Interviewer: A proline in one of the target's loops sits amid the binder's contacts, with aromatic rings pressed against it. The target is a cupin domain protein from Ruegeria meonggei, and the binder is a helical miniprotein of 91 residues.

The target sequence is: MKITIIDQDDNGGSRFADRVWTLQDGSFTPPSPTGYLTTPQIDASGILMMHHPPGYIDDWHTAPAVVLGTILRGEVRIQTSDMDTRVLHVGDQFLACDLEGKGHRMSEISGGHYDLALVILYSAPSASAFSK

The starting binder is: SRRERMISQTRELIAALKAVPSDHHRDFTIGLLENLLKRLEEGSPSEIRKAIEVFLANPKYRIEVMRETVGSEEAVRTVERLIRDAREALQ

Predicted complex (target, then binder):
Amino acid sequence: MKITIIDQDDNGGSRFADRVWTLQDGSFTPPSPTGYLTTPQIDASGILMMHHPPGYIDDWHTAPAVVLGTILRGEVRIQTSDMDTRVLHVGDQFLACDLEGKGHRMSEISGGHYDLALVILYSAPSASAFSK
Amino acid sequence: SRRERMISQTRELIAALKAVPSDHHRDFTIGLLENLLKRLEEGSPSEIRKAIEVFLANPKYRIEVMRETVGSEEAVRTVERLIRDAREALQ
């Protein structure tokens, strides 16, 4: 289960890091059957859904908080200040951690609609949350 | 008290944000401030600290929203005071 991290670098810029969630055997809701995998539970302060109309560009900005995002609709391009890009598809995840610096830019690659599910976290997950 | 000042400042900022047209950054910030306000008014000390930590995750962004989205230097000064009070509350 892959996730794209938007991180800040040491030079006031932003960069990507590609990670994989650490998954463990699930027992989330006994007596549910075993054999599924989960992360540990992650505390969140809130969630929101965002609909972006055609032609909407979320221009250069830092992450407003540590935000876990999932693409619900559209092909979303994210740009970092180090001249790198990622294109995320429906079902792909990102974690915005660039709380300072130049931030990132986000838009739909064809100028279409894009929809996000956002989860506001209290802090970035520890390194152990990712198996790489 | 600091808590009462923070409540007053947070209410003022929410009102200023609601007075301008809907915008992605406005709407995110209203949600964050409404959660902070609710915890300041009704929350346990632990819940208040958690809400303050989220608010303080990106203080510059809060200031930029007041300056660019609200377009009000009064709102900028108010959010700067709230940031200062929030930092002191965590000490």

What surrounds that proline?

Designer: It is the target's Pro64, beside a hydrophobic patch of Leu48, Met50 and Ile120. His52, Tyr56 and Asp58 form a polar cluster, and Tyr122 offers another surface. Every structure and binding effect here is computed, with no binder made or tested.

Interviewer: Start with H24E. The binder's His24, in helix 2, lies against the target's Met50, Tyr56 and Asp58 and hydrogen-bonds to His52. Would this variant lose grip?

Designer: Yes, its predicted grip loosens. Glutamate hydrogen-bonds to the target's His52 and Tyr56, but brings a negative charge close to Asp58. That repulsion probably outweighs the added bond.

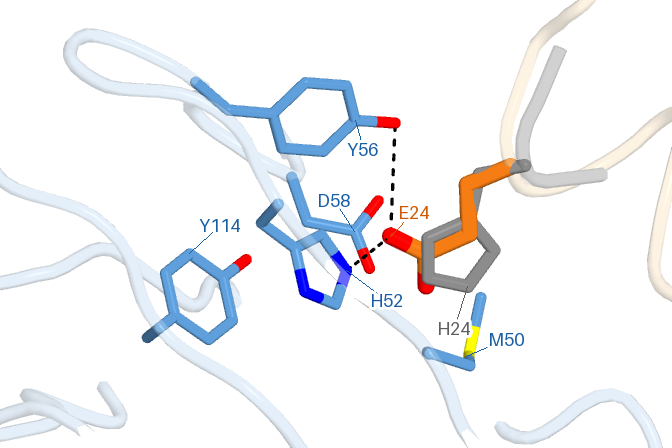
H24E near the target's Met50, His52, Tyr56 and Asp58, with the old side chain gray, the new one orange and target residues blue. Here and below, any dashes link polar atoms that lie close in one sampled model; the text counts only contacts that most of the models share.

Interviewer: Back to the start, still the current lead. Besides His24, the binder's Val54, Ala57 and Tyr61 touch the target's Tyr122, Ala65 and Pro64, respectively. Does H24Y+V54I+A57F+Y61R make it stickier?

Designer: No, far less sticky in the prediction, with no reliable bound arrangement. The new rings might crowd the interface, but no mutation can be singled out.

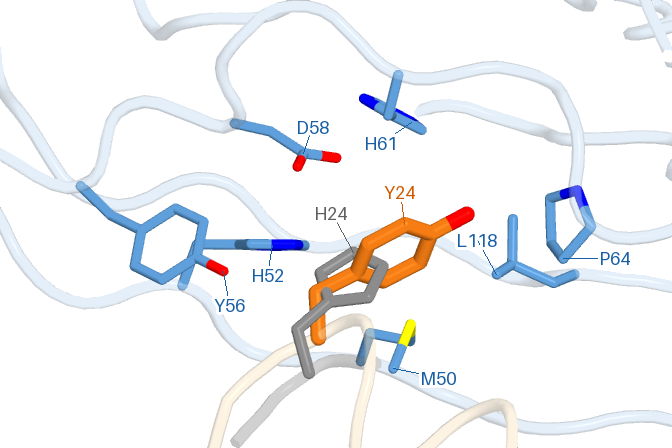
H24Y with the target's Met50, His52, Tyr56 and Asp58.

Interviewer: The binder's Asn58, in the loop after helix 3, hydrogen-bonds to the target's Thr62 and the backbone of Ala63 and Leu99, and rests against Pro64 and Leu99. Does N58G leave affinity intact?

Designer: No, predicted affinity drops sharply. Glycine only grazes the target's Pro64. The binder's Lys60 gains a bond to the target's Gly101 backbone, while its Phe28 loses the target's Val67. Asparagine's amide both donates and accepts hydrogen bonds, so removing it probably costs an anchor.

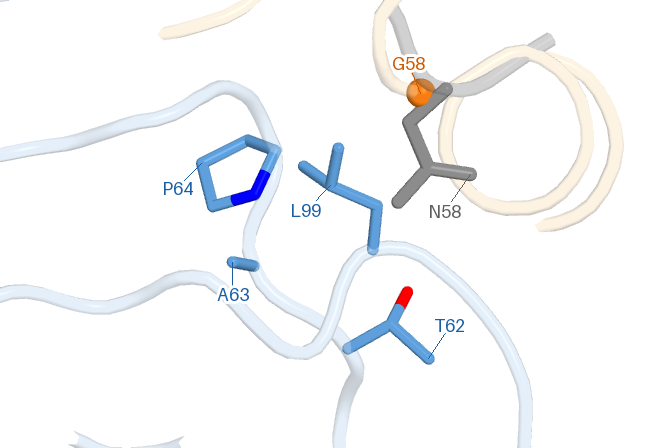
N58G beside the target's Thr62, Ala63, Pro64 and Leu99.

Interviewer: Predict the consequence of H24F+H25G+F28L+K50M. Next to His24, the binder's His25 bonds to the target's Asp58 and touches His61. Its Phe28 covers the target's Leu48, Met50, Pro64, Val67 and Ile120, and its Lys50 leans on the target's Tyr122.

Designer: Probably much weaker engagement, and the model finds no convincing placement. Neither phenylalanine nor glycine can supply the histidines' side-chain hydrogen bonds, which may be part of the cause.

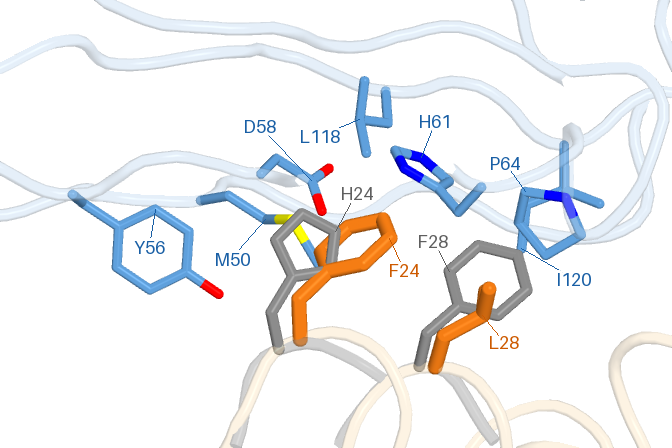
H24F and F28L overlaid on the lead's pose, near the target's Met50, Asp58, Pro64 and Ile120.

Interviewer: H24T+F28Y+K50Y+Y61E changes the binder's contacts with the polar cluster, the hydrophobic patch, Tyr122 and Pro64. Would its grip loosen?

Designer: Yes, the modelled grip is far looser, and the docking is uncertain. Threonine may be too short for the cluster, and a hydroxyl may not suit the patch, but these effects are entangled.

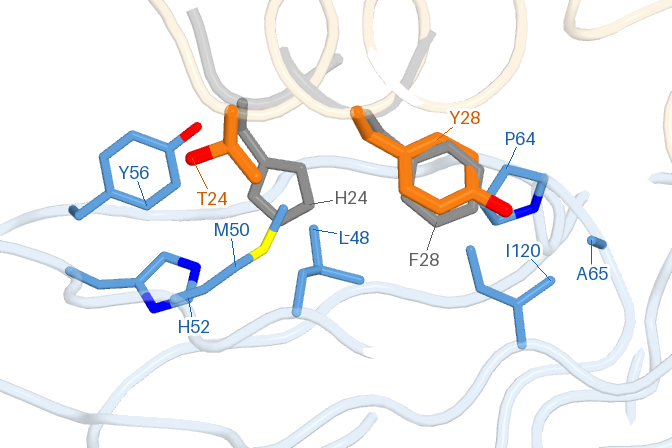
F28Y and H24T overlaid on the lead's pose, by the target's Leu48, Met50, His52 and Pro64.

Interviewer: The binder's Lys50, in helix 3, lies along the target's Tyr122. Does K50D alone make it stickier?

Designer: No, it is predicted to be less sticky. Aspartate still touches that tyrosine, so the contacts alone don't explain the loss. Plausibly, a negative charge is unwelcome near the target's Asp43.

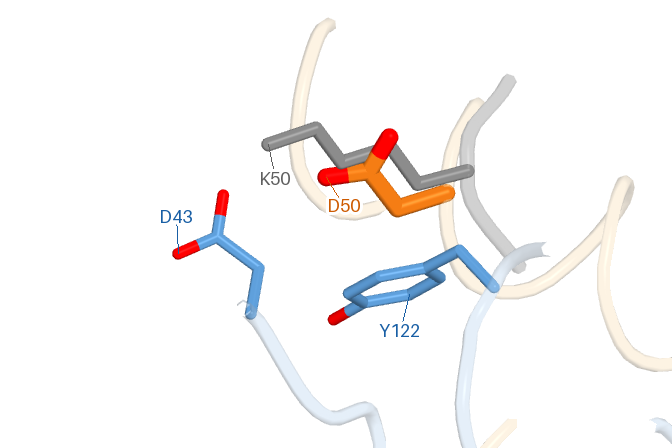
K50D with the target's Asp43 and Tyr122.

Interviewer: Consider H24R+K50I+V54D+R62E. It alters the binder's histidine in the polar cluster, its lysine and valine on Tyr122, and its Arg62, which bonds to the backbone of the target's Pro64. Is affinity preserved?

Designer: No, computed affinity falls steeply, without a dependable model of the complex. Aspartate would put charge on a nonpolar contact, and glutamate cannot donate a hydrogen bond as arginine does. Either could contribute.

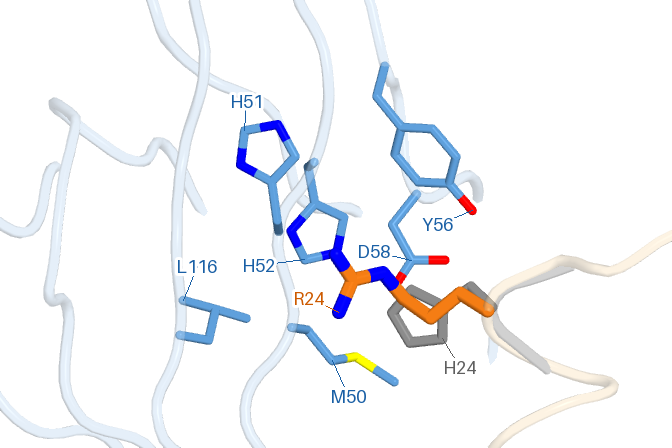
H24R overlaid on the lead's pose, among the target's Met50, His52, Tyr56 and Asp58.

Interviewer: The binder's Phe28, in helix 2, spans the hydrophobic patch and reaches the target's Pro64 and Val67. What does F28W do to engagement?

Designer: Engagement is expected to be much weaker, and no clear binding mode emerges. This mutation stands alone, so the change at 28 is responsible. Tryptophan's double ring is probably too bulky for the space.

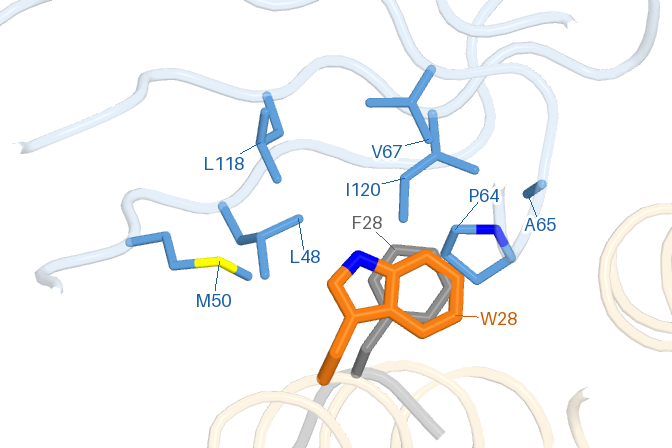
F28W against the target's Leu48, Met50, Pro64, Val67 and Ile120.

Interviewer: F28L+K50S+V54E+Y61F replaces that phenylalanine, the binder's lysine and valine on Tyr122, and its tyrosine on Pro64. Would it lose its hold?

Designer: Yes, the predicted hold weakens greatly, and its position on the target is unresolved. Serine and glutamate may cover the target's Tyr122 poorly, though the other mutations could matter too.

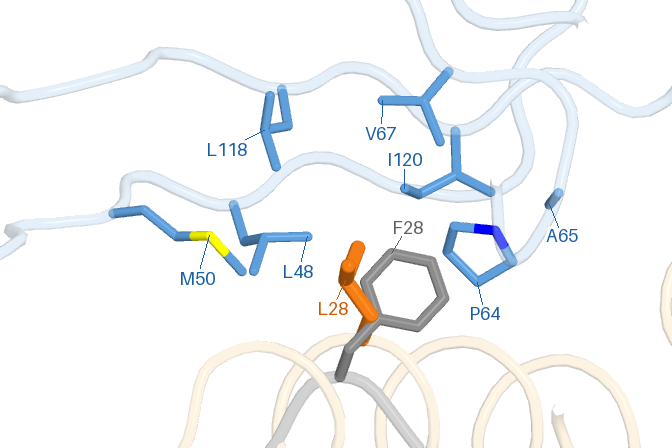
F28L by the target's Leu48, Met50, Pro64 and Ile120.

Interviewer: The binder's Ala51, in helix 3, makes no consistent contact with the target. Does A51Q make the design stickier?

Designer: Yes, stickier by prediction, and it becomes the current lead. Glutamine just brushes the target's Ser45 and Tyr122, while the binder's Ala57 eases away from the target's Ala65. A longer polar side chain may help at this edge, but such light contacts don't fully explain the gain.

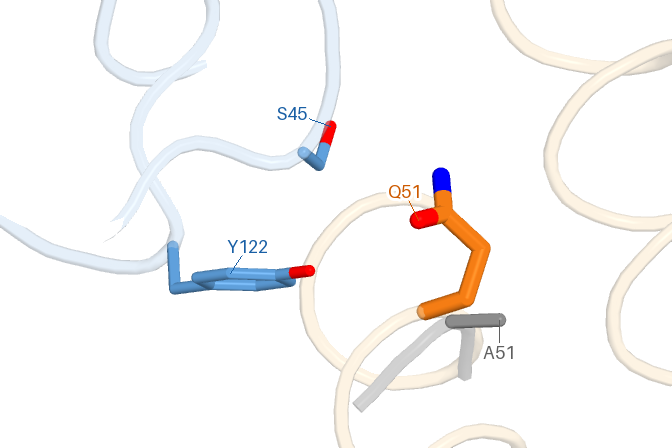
A51Q near the target's Ser45 and Tyr122.

Interviewer: With A51Q carried forward, take A57I+N58Y+Y61F+R62H. The binder's Ala57 skims the target's Ala65 and Leu99, its Asn58 bonds to Thr62, Ala63 and Leu99, and its Tyr61 and Arg62 meet Pro64. Does affinity survive?

Designer: No, predicted affinity drops a long way, and the model cannot settle on a complex. Losing the asparagine is a reasonable suspect, given N58G, but it isn't isolated here.

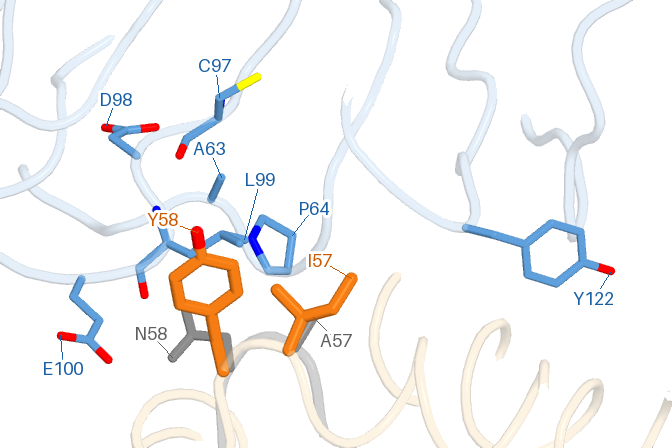
N58Y and A57I overlaid on the lead's pose, beside the target's Ala63, Pro64 and Leu99.

Interviewer: In this lead, the binder's His24 touches the target's Met50 and bonds to His52, Asp58 and, through backbone, Tyr56. What follows for engagement from H24Q?

Designer: Probably no change, so the lead stays. Glutamine keeps the Met50 contact and the bonds to His52 and Asp58, though it lets go of Tyr56. Being neutral, it seems to stand in for histidine without glutamate's charge conflict.

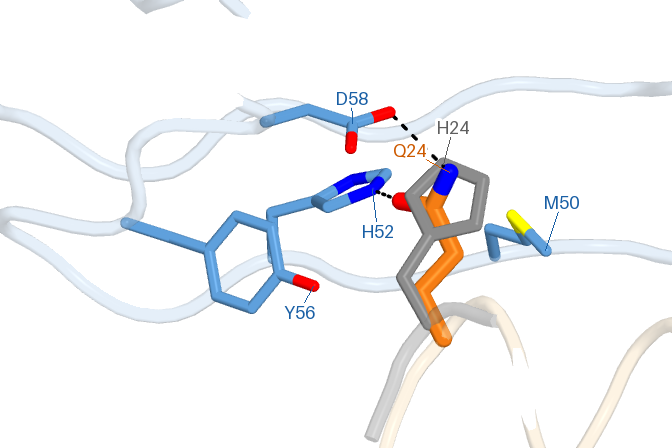
H24Q with the target's Met50, His52, Tyr56 and Asp58.

Interviewer: H24K+Q51L+N58Q+Y61F changes the binder's histidine in the cluster, its glutamine near Ser45, its loop-binding asparagine and its tyrosine on Pro64. Would the grip slacken?

Designer: Yes, considerably in the prediction, which offers no trustworthy placement. Glutamine at 58 keeps the amide, but its extra length could misplace the hydrogen bonds. That is only one possible cause.

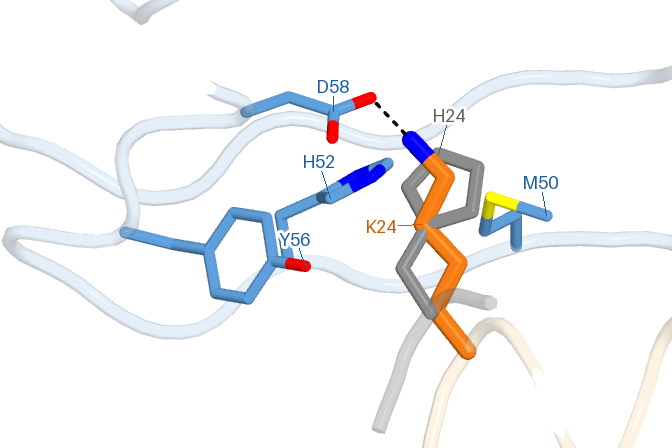
H24K near the target's Met50, His52, Tyr56 and Asp58.

Interviewer: What about F28L+Q51E+V54L+Y61E? The binder's Phe28 fills the patch, its Gln51 brushes the target's Ser45 and Tyr122, its Val54 touches Tyr122, and its Tyr61 rests on Pro64. Is this stickier?

Designer: No, it is modelled as less sticky. The binder's Glu51 bonds to the target's Ser45 and Tyr122, its Asn35 bonds to Ser45, its Leu54 adds Ile120, and its Glu61 still meets Pro64. However, its Leu28 keeps only Leu48 and Met50, and its His24 loses packing on Tyr56 and the bond to Asp58. Those central losses may outweigh the gains at the edge.

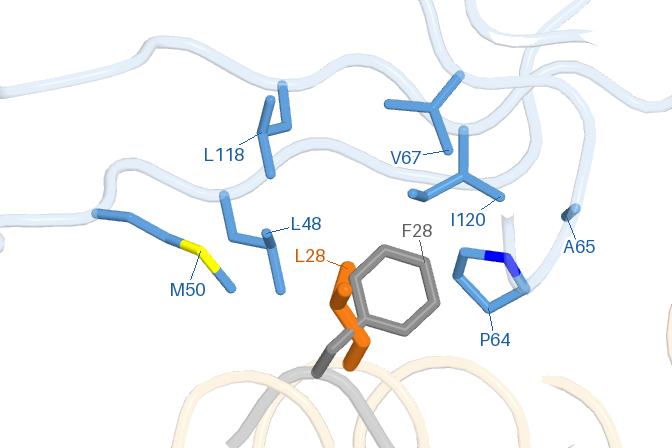
F28L with the target's Leu48, Met50, Pro64, Val67 and Ile120.

Interviewer: Next is H25R+K50V+V54L+Y61L. The binder's His25 meets the target's Asp58 and His61, and its Lys50 now forms a salt bridge with Asp43. Its Lys50 and Val54 touch Tyr122, and its Tyr61 touches Pro64. Is affinity intact?

Designer: No, expected affinity is far lower, and the bound arrangement is in doubt. Valine cannot make that salt bridge, and arginine may fit differently from histidine, but their shares are unknown.

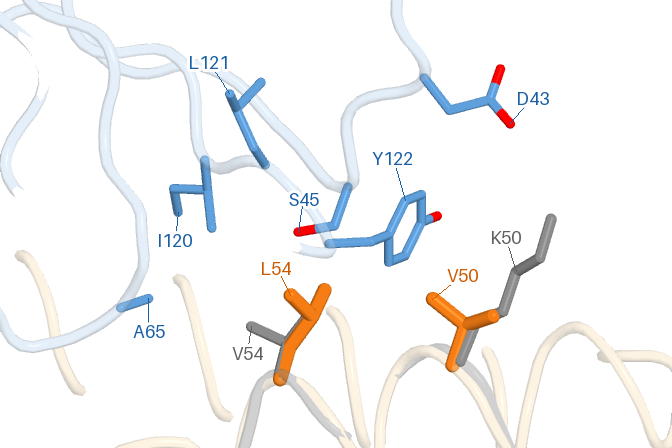
V54L and K50V overlaid on the lead's pose, by the target's Asp43, Ile120 and Tyr122.

Interviewer: Predict engagement for D23N+H24Q+F28M+V54L. The binder's Asp23, in a loop, grazes the target's Tyr56. Its His24 sits in the cluster, its Phe28 on the patch and its Val54 on Tyr122.

Designer: Probably stronger engagement, and this becomes the current lead. The binder's Gln24 bonds to the target's His52, Tyr56 and Asp58, its Met28 contacts Leu48, Pro64 and Ile120, and its Leu54 spreads across Ala65, Ile120 and Tyr122. Its Asn23 has no lasting contact, its Asn35 gains a bond to Ser45, and its Asn58 stops touching Pro64. Flexible methionine and the longer leucine may share the hydrophobic surface well. No mutation earns sole credit: H24Q alone made little difference, and V54L also appears in designs that fared worse.

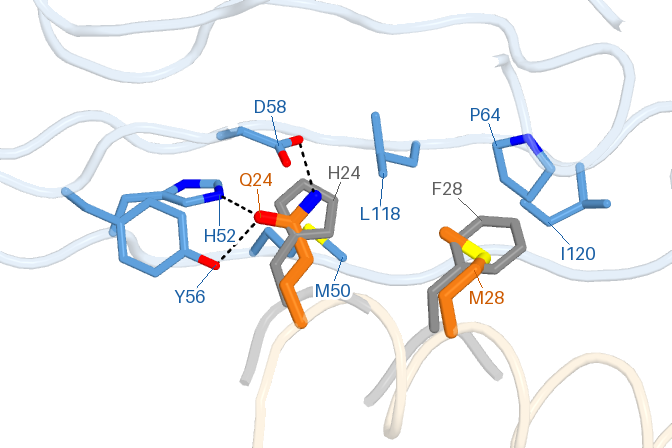
F28M and H24Q among the target's Met50, His52, Tyr56, Asp58, Pro64 and Ile120.

Interviewer: From that lead, consider Q24W+H25Y+K50L+N58L. The binder's Gln24 and His25 bond to the cluster, its Lys50 pairs with the target's Asp43, and its Asn58 holds the target's Thr62, Ala63 and Leu99. Would it lose grip?

Designer: Yes, the predicted grip is far weaker, with no credible docking. Leucines cannot replace the salt bridge or the amide's bonds, and large rings may crowd the cluster, so several causes are plausible.

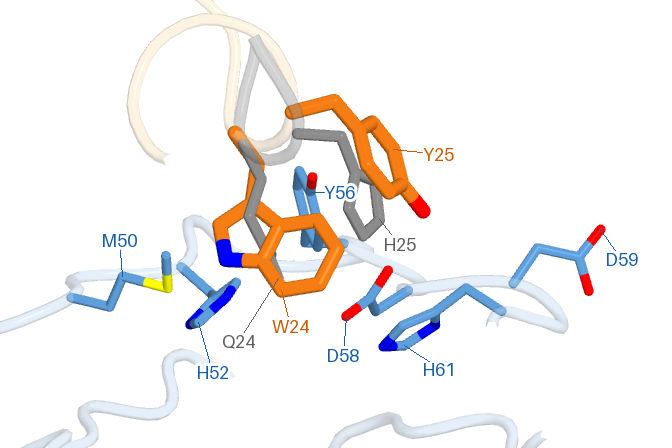
Q24W and H25Y overlaid on the lead's pose, near the target's His52, Tyr56, Asp58 and His61.

Interviewer: Which design is best overall?

Designer: The one carrying D23N+H24Q+F28M+A51Q+V54L. It is predicted to bind far better than the start, and its interface is modelled with confidence.

Its sequence is: SRRERMISQTRELIAALKAVPSNQHRDMTIGLLENLLKRLEEGSPSEIRKQIELFLANPKYRIEVMRETVGSEEAVRTVERLIRDAREALQ

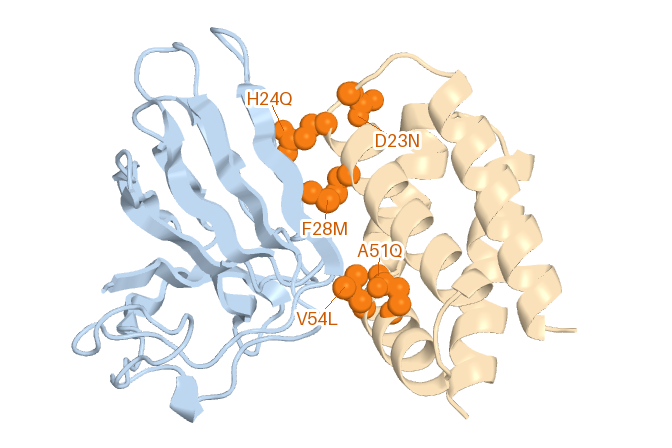
The final complex, with the target pale blue, the binder pale orange and side chains that differ from the start as orange spheres.

Interviewer: What does this target want from a binder?

Designer: The predictions favor a snug hydrophobic center bordered by hydrogen bonds. Binder position 28 suits methionine or phenylalanine over the target's Leu48, Pro64 and Ile120, and the best design pairs methionine with leucine at 54, reaching Tyr122. Position 24 suits glutamine or histidine facing the target's His52 and Asp58, and asparagine at 58 holds the target's loops. Glutamine at 51 reaches the target's Ser45, forming a hydrogen bond in the final model, while lysine at 50 pairs with Asp43. The binder also retains His25 on the target's Asp58, and Tyr61 and Arg62 on Pro64, though none was changed alone.

The predictions argue against negative charge at 24 or 50, tryptophan at 28, removing the side chain at 58, and replacing several hydrogen-bonding residues at once.